# Designing a minibinder for an Acidobacteriota SCP domain-containing protein

This site posed a mixed chemical problem. Strand backbone needed hydrogen-bond partners, aromatic and aliphatic side chains needed cover, and histidines and arginines lay among them. The target was an SCP domain-containing protein from Acidobacteriota, possibly just one domain of it, and the binder had 63 residues.

Target sequence: MNSKLLLILFLTLISLPIQAQKRAGRPAPVLVDEIGSTAGKRPAEGRAERAARLRKGISASPIERDVFELLNAERSERKLPALVWDDTLAEVARKHSQNMANKKFFSHRGEDGSLVDDRAQKLGIFNWRAIGENIAFLQGYDNPAELAVERWMNSPGHRKNVLEEKWTQSAVGVAVGPDGSYYFTQVFLLR

Starting binder: MKFTLPPDAELELVDEKTRIWRVTVTYDDDGERQEAIVYFNDKGKLVGVISNKSRNPDDPDAL

Structure prediction before any mutation:
Amino acid sequence: MNSKLLLILFLTLISLPIQAQKRAGRPAPVLVDEIGSTAGKRPAEGRAERAARLRKGISASPIERDVFELLNAERSERKLPALVWDDTLAEVARKHSQNMANKKFFSHRGEDGSLVDDRAQKLGIFNWRAIGENIAFLQGYDNPAELAVERWMNSPGHRKNVLEEKWTQSAVGVAVGPDGSYYFTQVFLLR
Amino acid sequence: MKFTLPPDAELELVDEKTRIWRVTVTYDDDGERQEAIVYFNDKGKLVGVISNKSRNPDDPDAL
């Protein structure tokens, strides 16, 4: 396909809103405040299972850990200090990724008008000197963690965020939409 | 979200095997113009979007 034909196809595409690509998919994930969901019929969670789930809520999920380790590998190759995982920043990032997935939007501004610094402050993070955010949407990939990092590193603005030596803490939050699309949020903080 | 293609946009082929293209676009973020990079295949299907934002009020040139 020649470049002019490809540009014409792209112009018709980018005039549409971003949506998760629709496959024969499951309904949107049930939110905490929805009533009548199947959550009330789940078997009782045992003590060990609850403790493991709570520990996972404090620590990175496997895909979040993969992204974070890949980003720190990029920094290590350039002799930069490793970013330190922060569980509160992880919650900030996860909530934003979940909002983007559930509400089917792609923006640094949340549904309530908040930016990343507002969201961090709501969770008790104050007195930062700098804050940054990288976001990504991916659909149709088997290796979404590796691809998200590759795309960030191959974009000068995102790469600048990843490689800024001043950052001391970071976290990654990942959500999957009902159509299987992946939403990533990485937050960077300089205290 | 609706993306706006700048008049001087340049398409870049980033994966010859899968024929994935990318382009820098803008979008409106509550009255503020933001940039994003959109990835699409040779059939025009959207396959990815990335965007970044940072704030350093003490040193705006640092980020």

All structures and binding effects were computed rather than measured. A script chose the replacements, always in the binder, and each trial was compared with the working design, the best one up to that point.

## Trial 1: W21L

Binder W21, in the second strand, rested against target L6. With leucine there, predicted binding was essentially unchanged, and the working design stayed. The binder shifted and L21 found no lasting partner, so the tryptophan contact appeared dispensable.

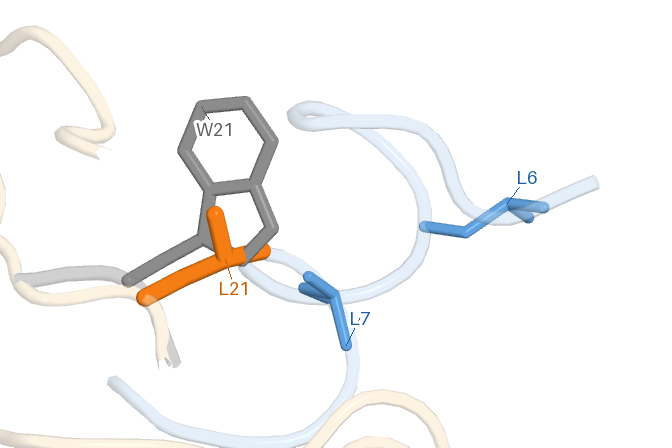
W21L beside target L6 and L7, with the old side chain gray, the new one orange and target residues blue. Only one of the repeated predictions is pictured each time, with dashes for its possible hydrogen bonds; the description keeps to bonds found in a majority of the models.

## Trial 2: S51H

Binder S51, in the fourth strand, sat among target F106, H108 and I135. Its hydroxyl hydrogen-bonded to H108, and its backbone to I135 and H158. Histidine reduced predicted binding and was dropped. The model could not place this variant reliably; a ring may have been too large for the space.

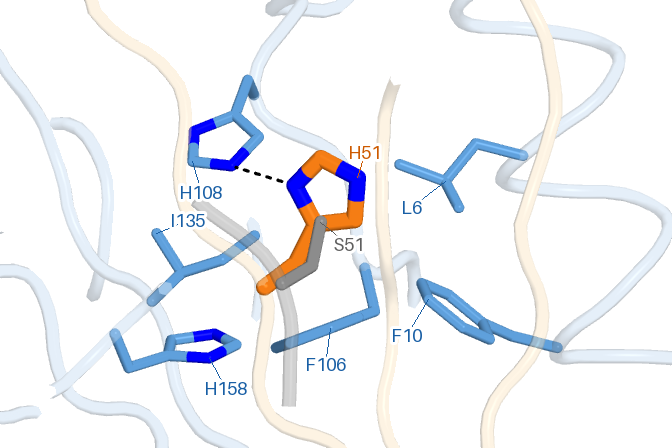
S51H with target F106, H108, I135 and H158 among the residues drawn.

## Trial 3: W21Y and I50V

Binder W21 touched target L6, while I50, in the fourth strand, met target A136, R151, W152 and H158. The pair had little predicted effect and was not kept. Y21 made no persistent contact, and the shorter V50 lost R151 but retained the rest. The binder moved, and new packing against target L11 and S155 may have offset losses at target S107.

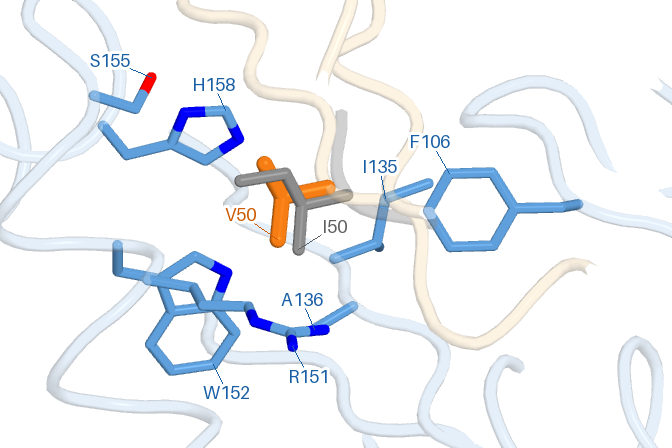
I50V near target A136, R151, W152 and H158.

## Trial 4: F3M and L46S

Both positions lay in binder loops. F3 touched target I18 and made a backbone hydrogen bond with target I14, while L46 leaned on target F137. By the model, this variant was less likely to bind, and it was discarded. No dependable complex emerged. Serine probably covered F137 poorly, but the two effects were not separated.

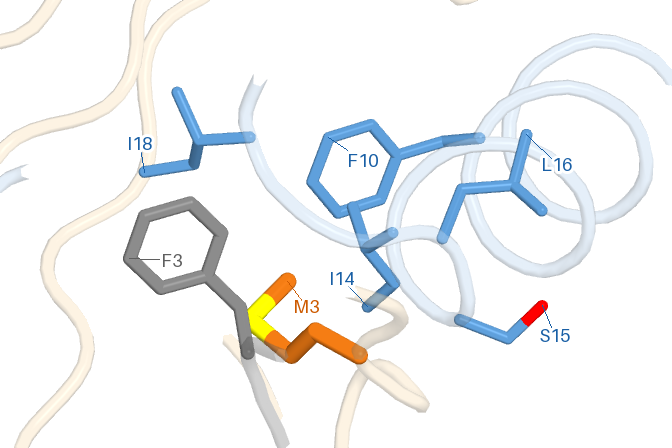
F3M laid onto the earlier design's pose, near target F10, I14 and I18.

## Trial 5: M1F and W21I

Binder M1 contacted target I18, F106 and S107, with a backbone hydrogen bond to I18, and W21 contacted target L6. Predicted binding fell sharply, so neither replacement stayed. The binder's placement was uncertain. Since position 21 had tolerated leucine and tyrosine, the rigid F1 ring was a suspect, though branched isoleucine could not be cleared.

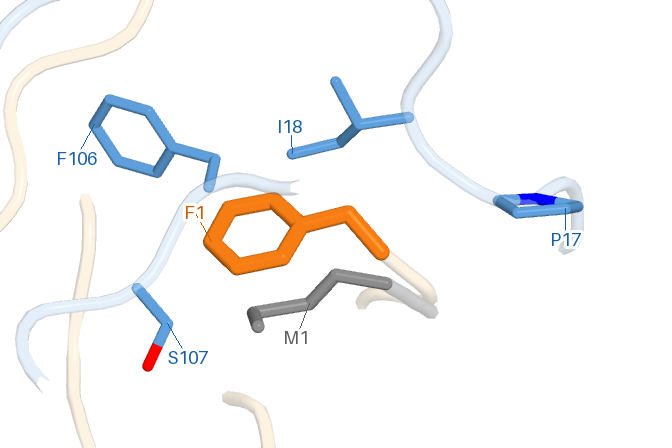
M1F laid onto the earlier design's pose, near target I18, F106 and S107.

## Trial 6: F3M and F40W

Binder F3 engaged target I14 and I18, and F40, in the third strand, lay against target L6 and F10. Predicted binding was about the same, and the pair was not adopted. In a shifted complex, M3 reached F10, W40 had no consistent partner, and contacts with target S107 disappeared. This tolerance of M3 pointed tentatively to L46S as the trouble in trial 4.

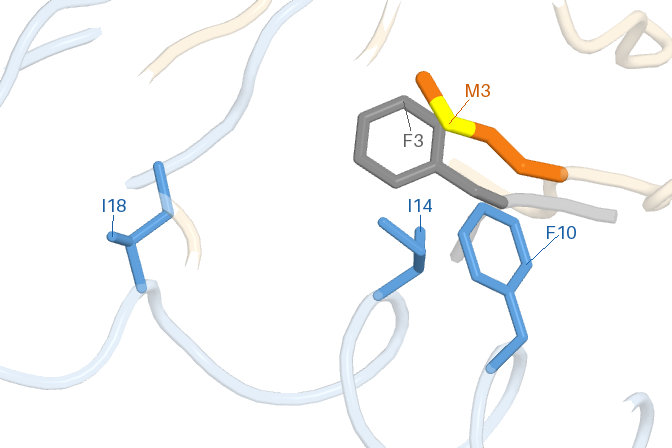
F3M with target F10, I14 and I18.

## Trial 7: K53R

Binder K53, in the fourth strand, lay against target H108 and L115 and paired its backbone with target E133. Arginine improved predicted binding and entered the working design. It kept those contacts and added a backbone hydrogen bond to target N161, while binder L46 reached target I18. The longer, flat-ended side chain may have seated the strand better; no new salt bridge appeared.

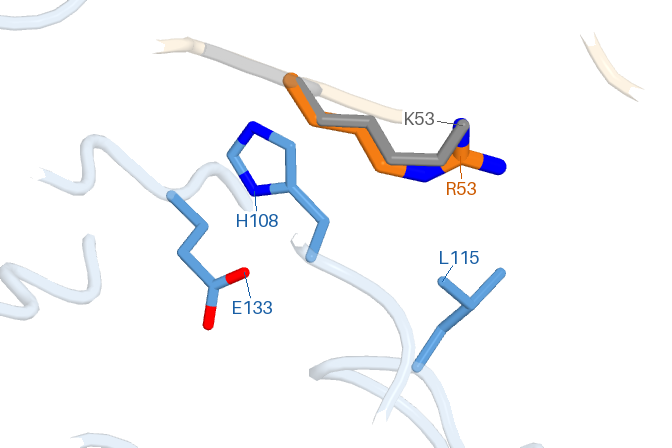
K53R with target H108, L115 and E133.

## Trial 8: M1Y and I50Y

Binder M1 now touched target F106 and S107, and I50 still met target A136, R151, W152 and H158. The predicted effect of the tyrosines was negative, and both were dropped. Y1 left its partners and only grazed target S15 and I18. Y50 added target L138 and a hydrogen bond to R151. Lost contacts at position 1 or crowding at 50 could have outweighed those gains.

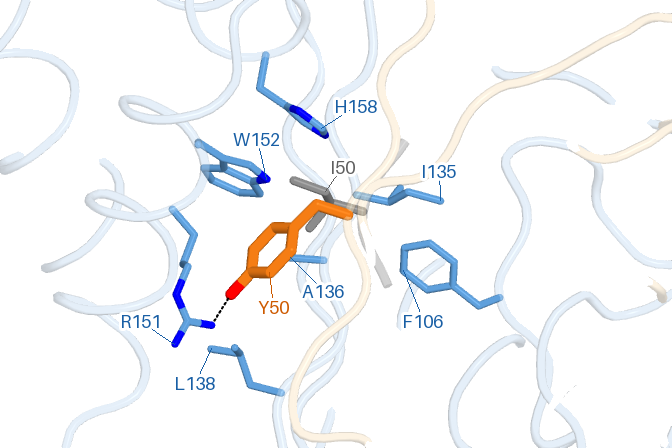
I50Y among target A136, L138, R151, W152 and H158.

## Trial 9: F40I and S51Y

Binder F40 touched target F10, and S51 sat by target F106, H108 and I135. This variant was far less likely to bind, by the model, and was set aside. It had no trustworthy docked arrangement. As with histidine, a ring at 51 plausibly did not fit, although F40I may have contributed.

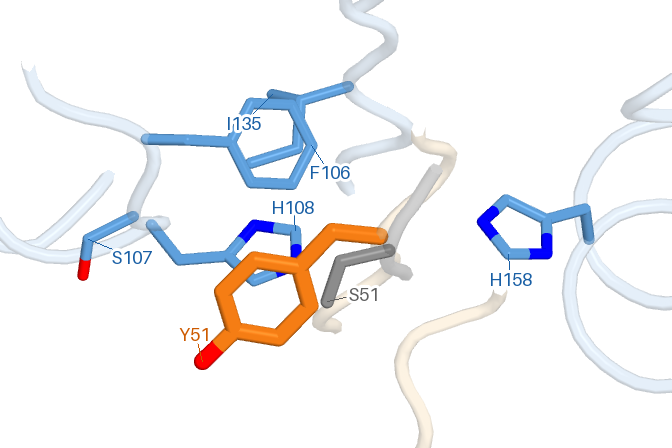
S51Y laid onto the earlier design's pose, near target F106, H108, I135 and H158.

## Trial 10: I50L and N52H

Binder I50 met target A136, R151, W152 and H158. Its strand neighbour N52 lay against target G157 and H158, hydrogen-bonding to the G157 backbone and, through its own backbone, to target H108 and H158. The predicted effect was positive, and both replacements were carried forward. L50 kept the same partners, H52 lost only the bond to G157, and binder L46 left target I18. The contacts did not explain the gain; better shape fit at either position was possible.

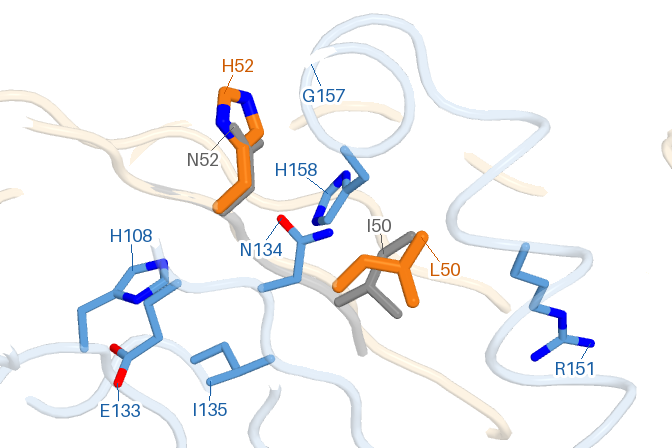
I50L and N52H near target H108, R151, G157 and H158.

## Trial 11: L11F and P57L

Of these binder loop residues, L11 by now had no stable target contact, and P57 touched target W128. Predicted binding improved, and the pair joined the working design. The binder shifted, with F11 merely brushing target I8. L57 kept W128 and added packing and a backbone hydrogen bond with target R129, which also gained a salt bridge from binder D58. Unlike proline, leucine has a backbone NH, so it plausibly extended the strand pairing, though it was not tested alone.

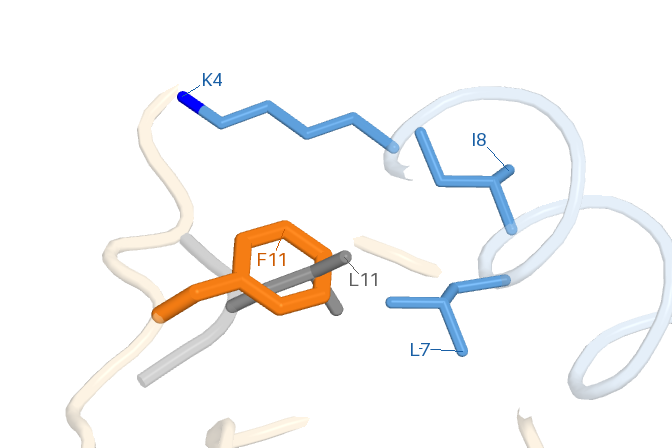
L11F near target K4, L7 and I8.

## Trial 12: Y39E

Binder Y39, in the third strand, rested against target R151. Glutamate made binding less likely in the model and was not kept. It formed a salt bridge with R151, but binder L50 lost target W152 and binder D58 lost its packing against target R129. An exposed ion pair apparently could not replace a broad ring against arginine.

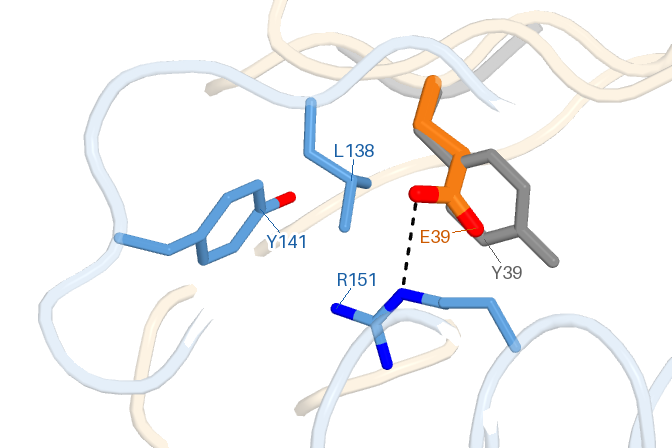
Y39E with target L138, Y141 and R151.

## Trial 13: D58W

Binder D58, in a loop, touched target R129 and formed a salt bridge with it. Predicted binding was reduced with tryptophan, so aspartate stayed. W58 contacted target R129 and L190, but the salt bridge vanished, as did binder L57's packing against R129. Charge pairing seemed more useful here than extra surface.

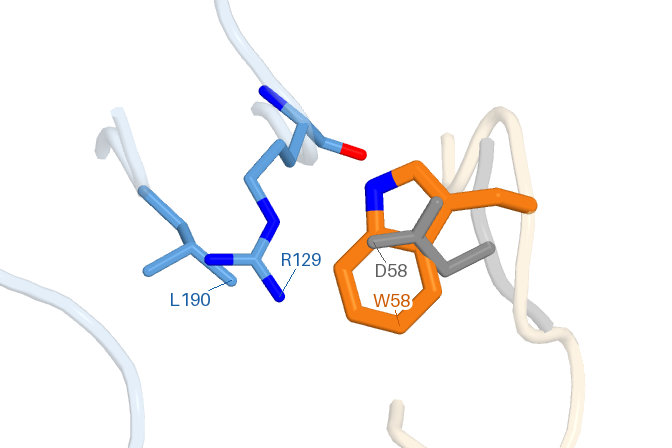
D58W with target R129 and L190.

## Trial 14: Y39D and V47I

Binder Y39 covered target R151, and V47, in the fourth strand, paired its backbone with target Q139. The predicted effect was strongly negative, and neither was retained. D39 formed a salt bridge with R151 without packing against it, while I47 kept its pairing and touched target Y141. The binder moved, its L50 lost target W152, and like charges approached: binder D15 near target E150, and binder R22 near R151. The echo of trial 12 suggested that losing Y39 mattered.

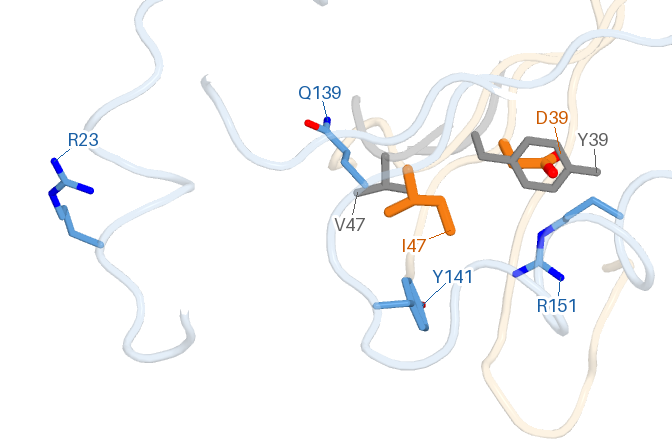
Y39D and V47I near target Q139, Y141 and R151.

## Trial 15: S51Q and H52N

Binder S51 hydrogen-bonded to target H108 beside target F106 and I135, and H52 lay against target G157 and H158. Predicted binding was greatly reduced, and the working design stood. The binder shifted. Q51 kept its backbone bonds but lost the side-chain bond to H108, while N52 regained its bond to G157. Asparagine had been tolerated earlier, so the larger residue at 51 was the likelier cause, although the reversal may also have cost something.

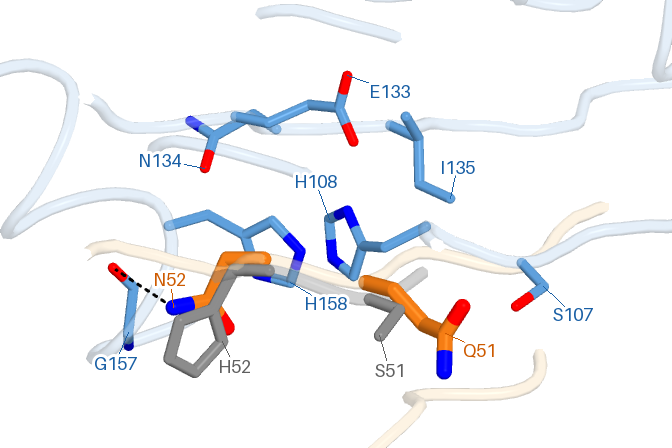
S51Q and H52N near target H108, I135, G157 and H158.

## The final design

The best design came from trial 11 and carried L11F, I50L, N52H, K53R and P57L. Its predicted binding was greatly improved over the start, and its interface was modelled with confidence.

Final binder: MKFTLPPDAEFELVDEKTRIWRVTVTYDDDGERQEAIVYFNDKGKLVGVLSHRSRNLDDPDAL

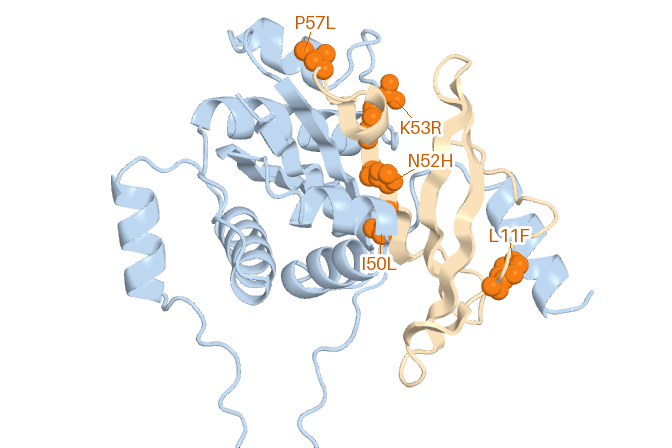
The final complex, with the target pale blue, the binder pale orange and side chains that differ from the start as orange spheres.

## What the predictions favored

The predictions favored a binder strand running along the target's strand, with the backbones of binder positions 47, 49, 51, 53, 55 and 57 paired to target Q139, F137, I135, E133, I131 and R129.

Within that stretch, they favored a small serine at 51 by target H108, and an aliphatic residue at 50 against target A136 and W152. Binder L50 and H52 succeeded as a pair, and arginine beat lysine at 53. Leucine at 57 appeared preferable to proline, with aspartate at 58 pairing with target R129. Outside it, tyrosine suited binder position 39 against target R151, and a hydrophobic residue probably suited 46 against target F137. Salt bridges from binder D29 to target R109 and binder R55 to target D117 persisted but were not tested.

The predictions argued against larger residues at binder position 51, acids at 39 and trading the charge at 58 for bulk. Aromatics at position 1 were also doubtful, though tried only in pairs. Additional contacts did not by themselves mean better predicted binding.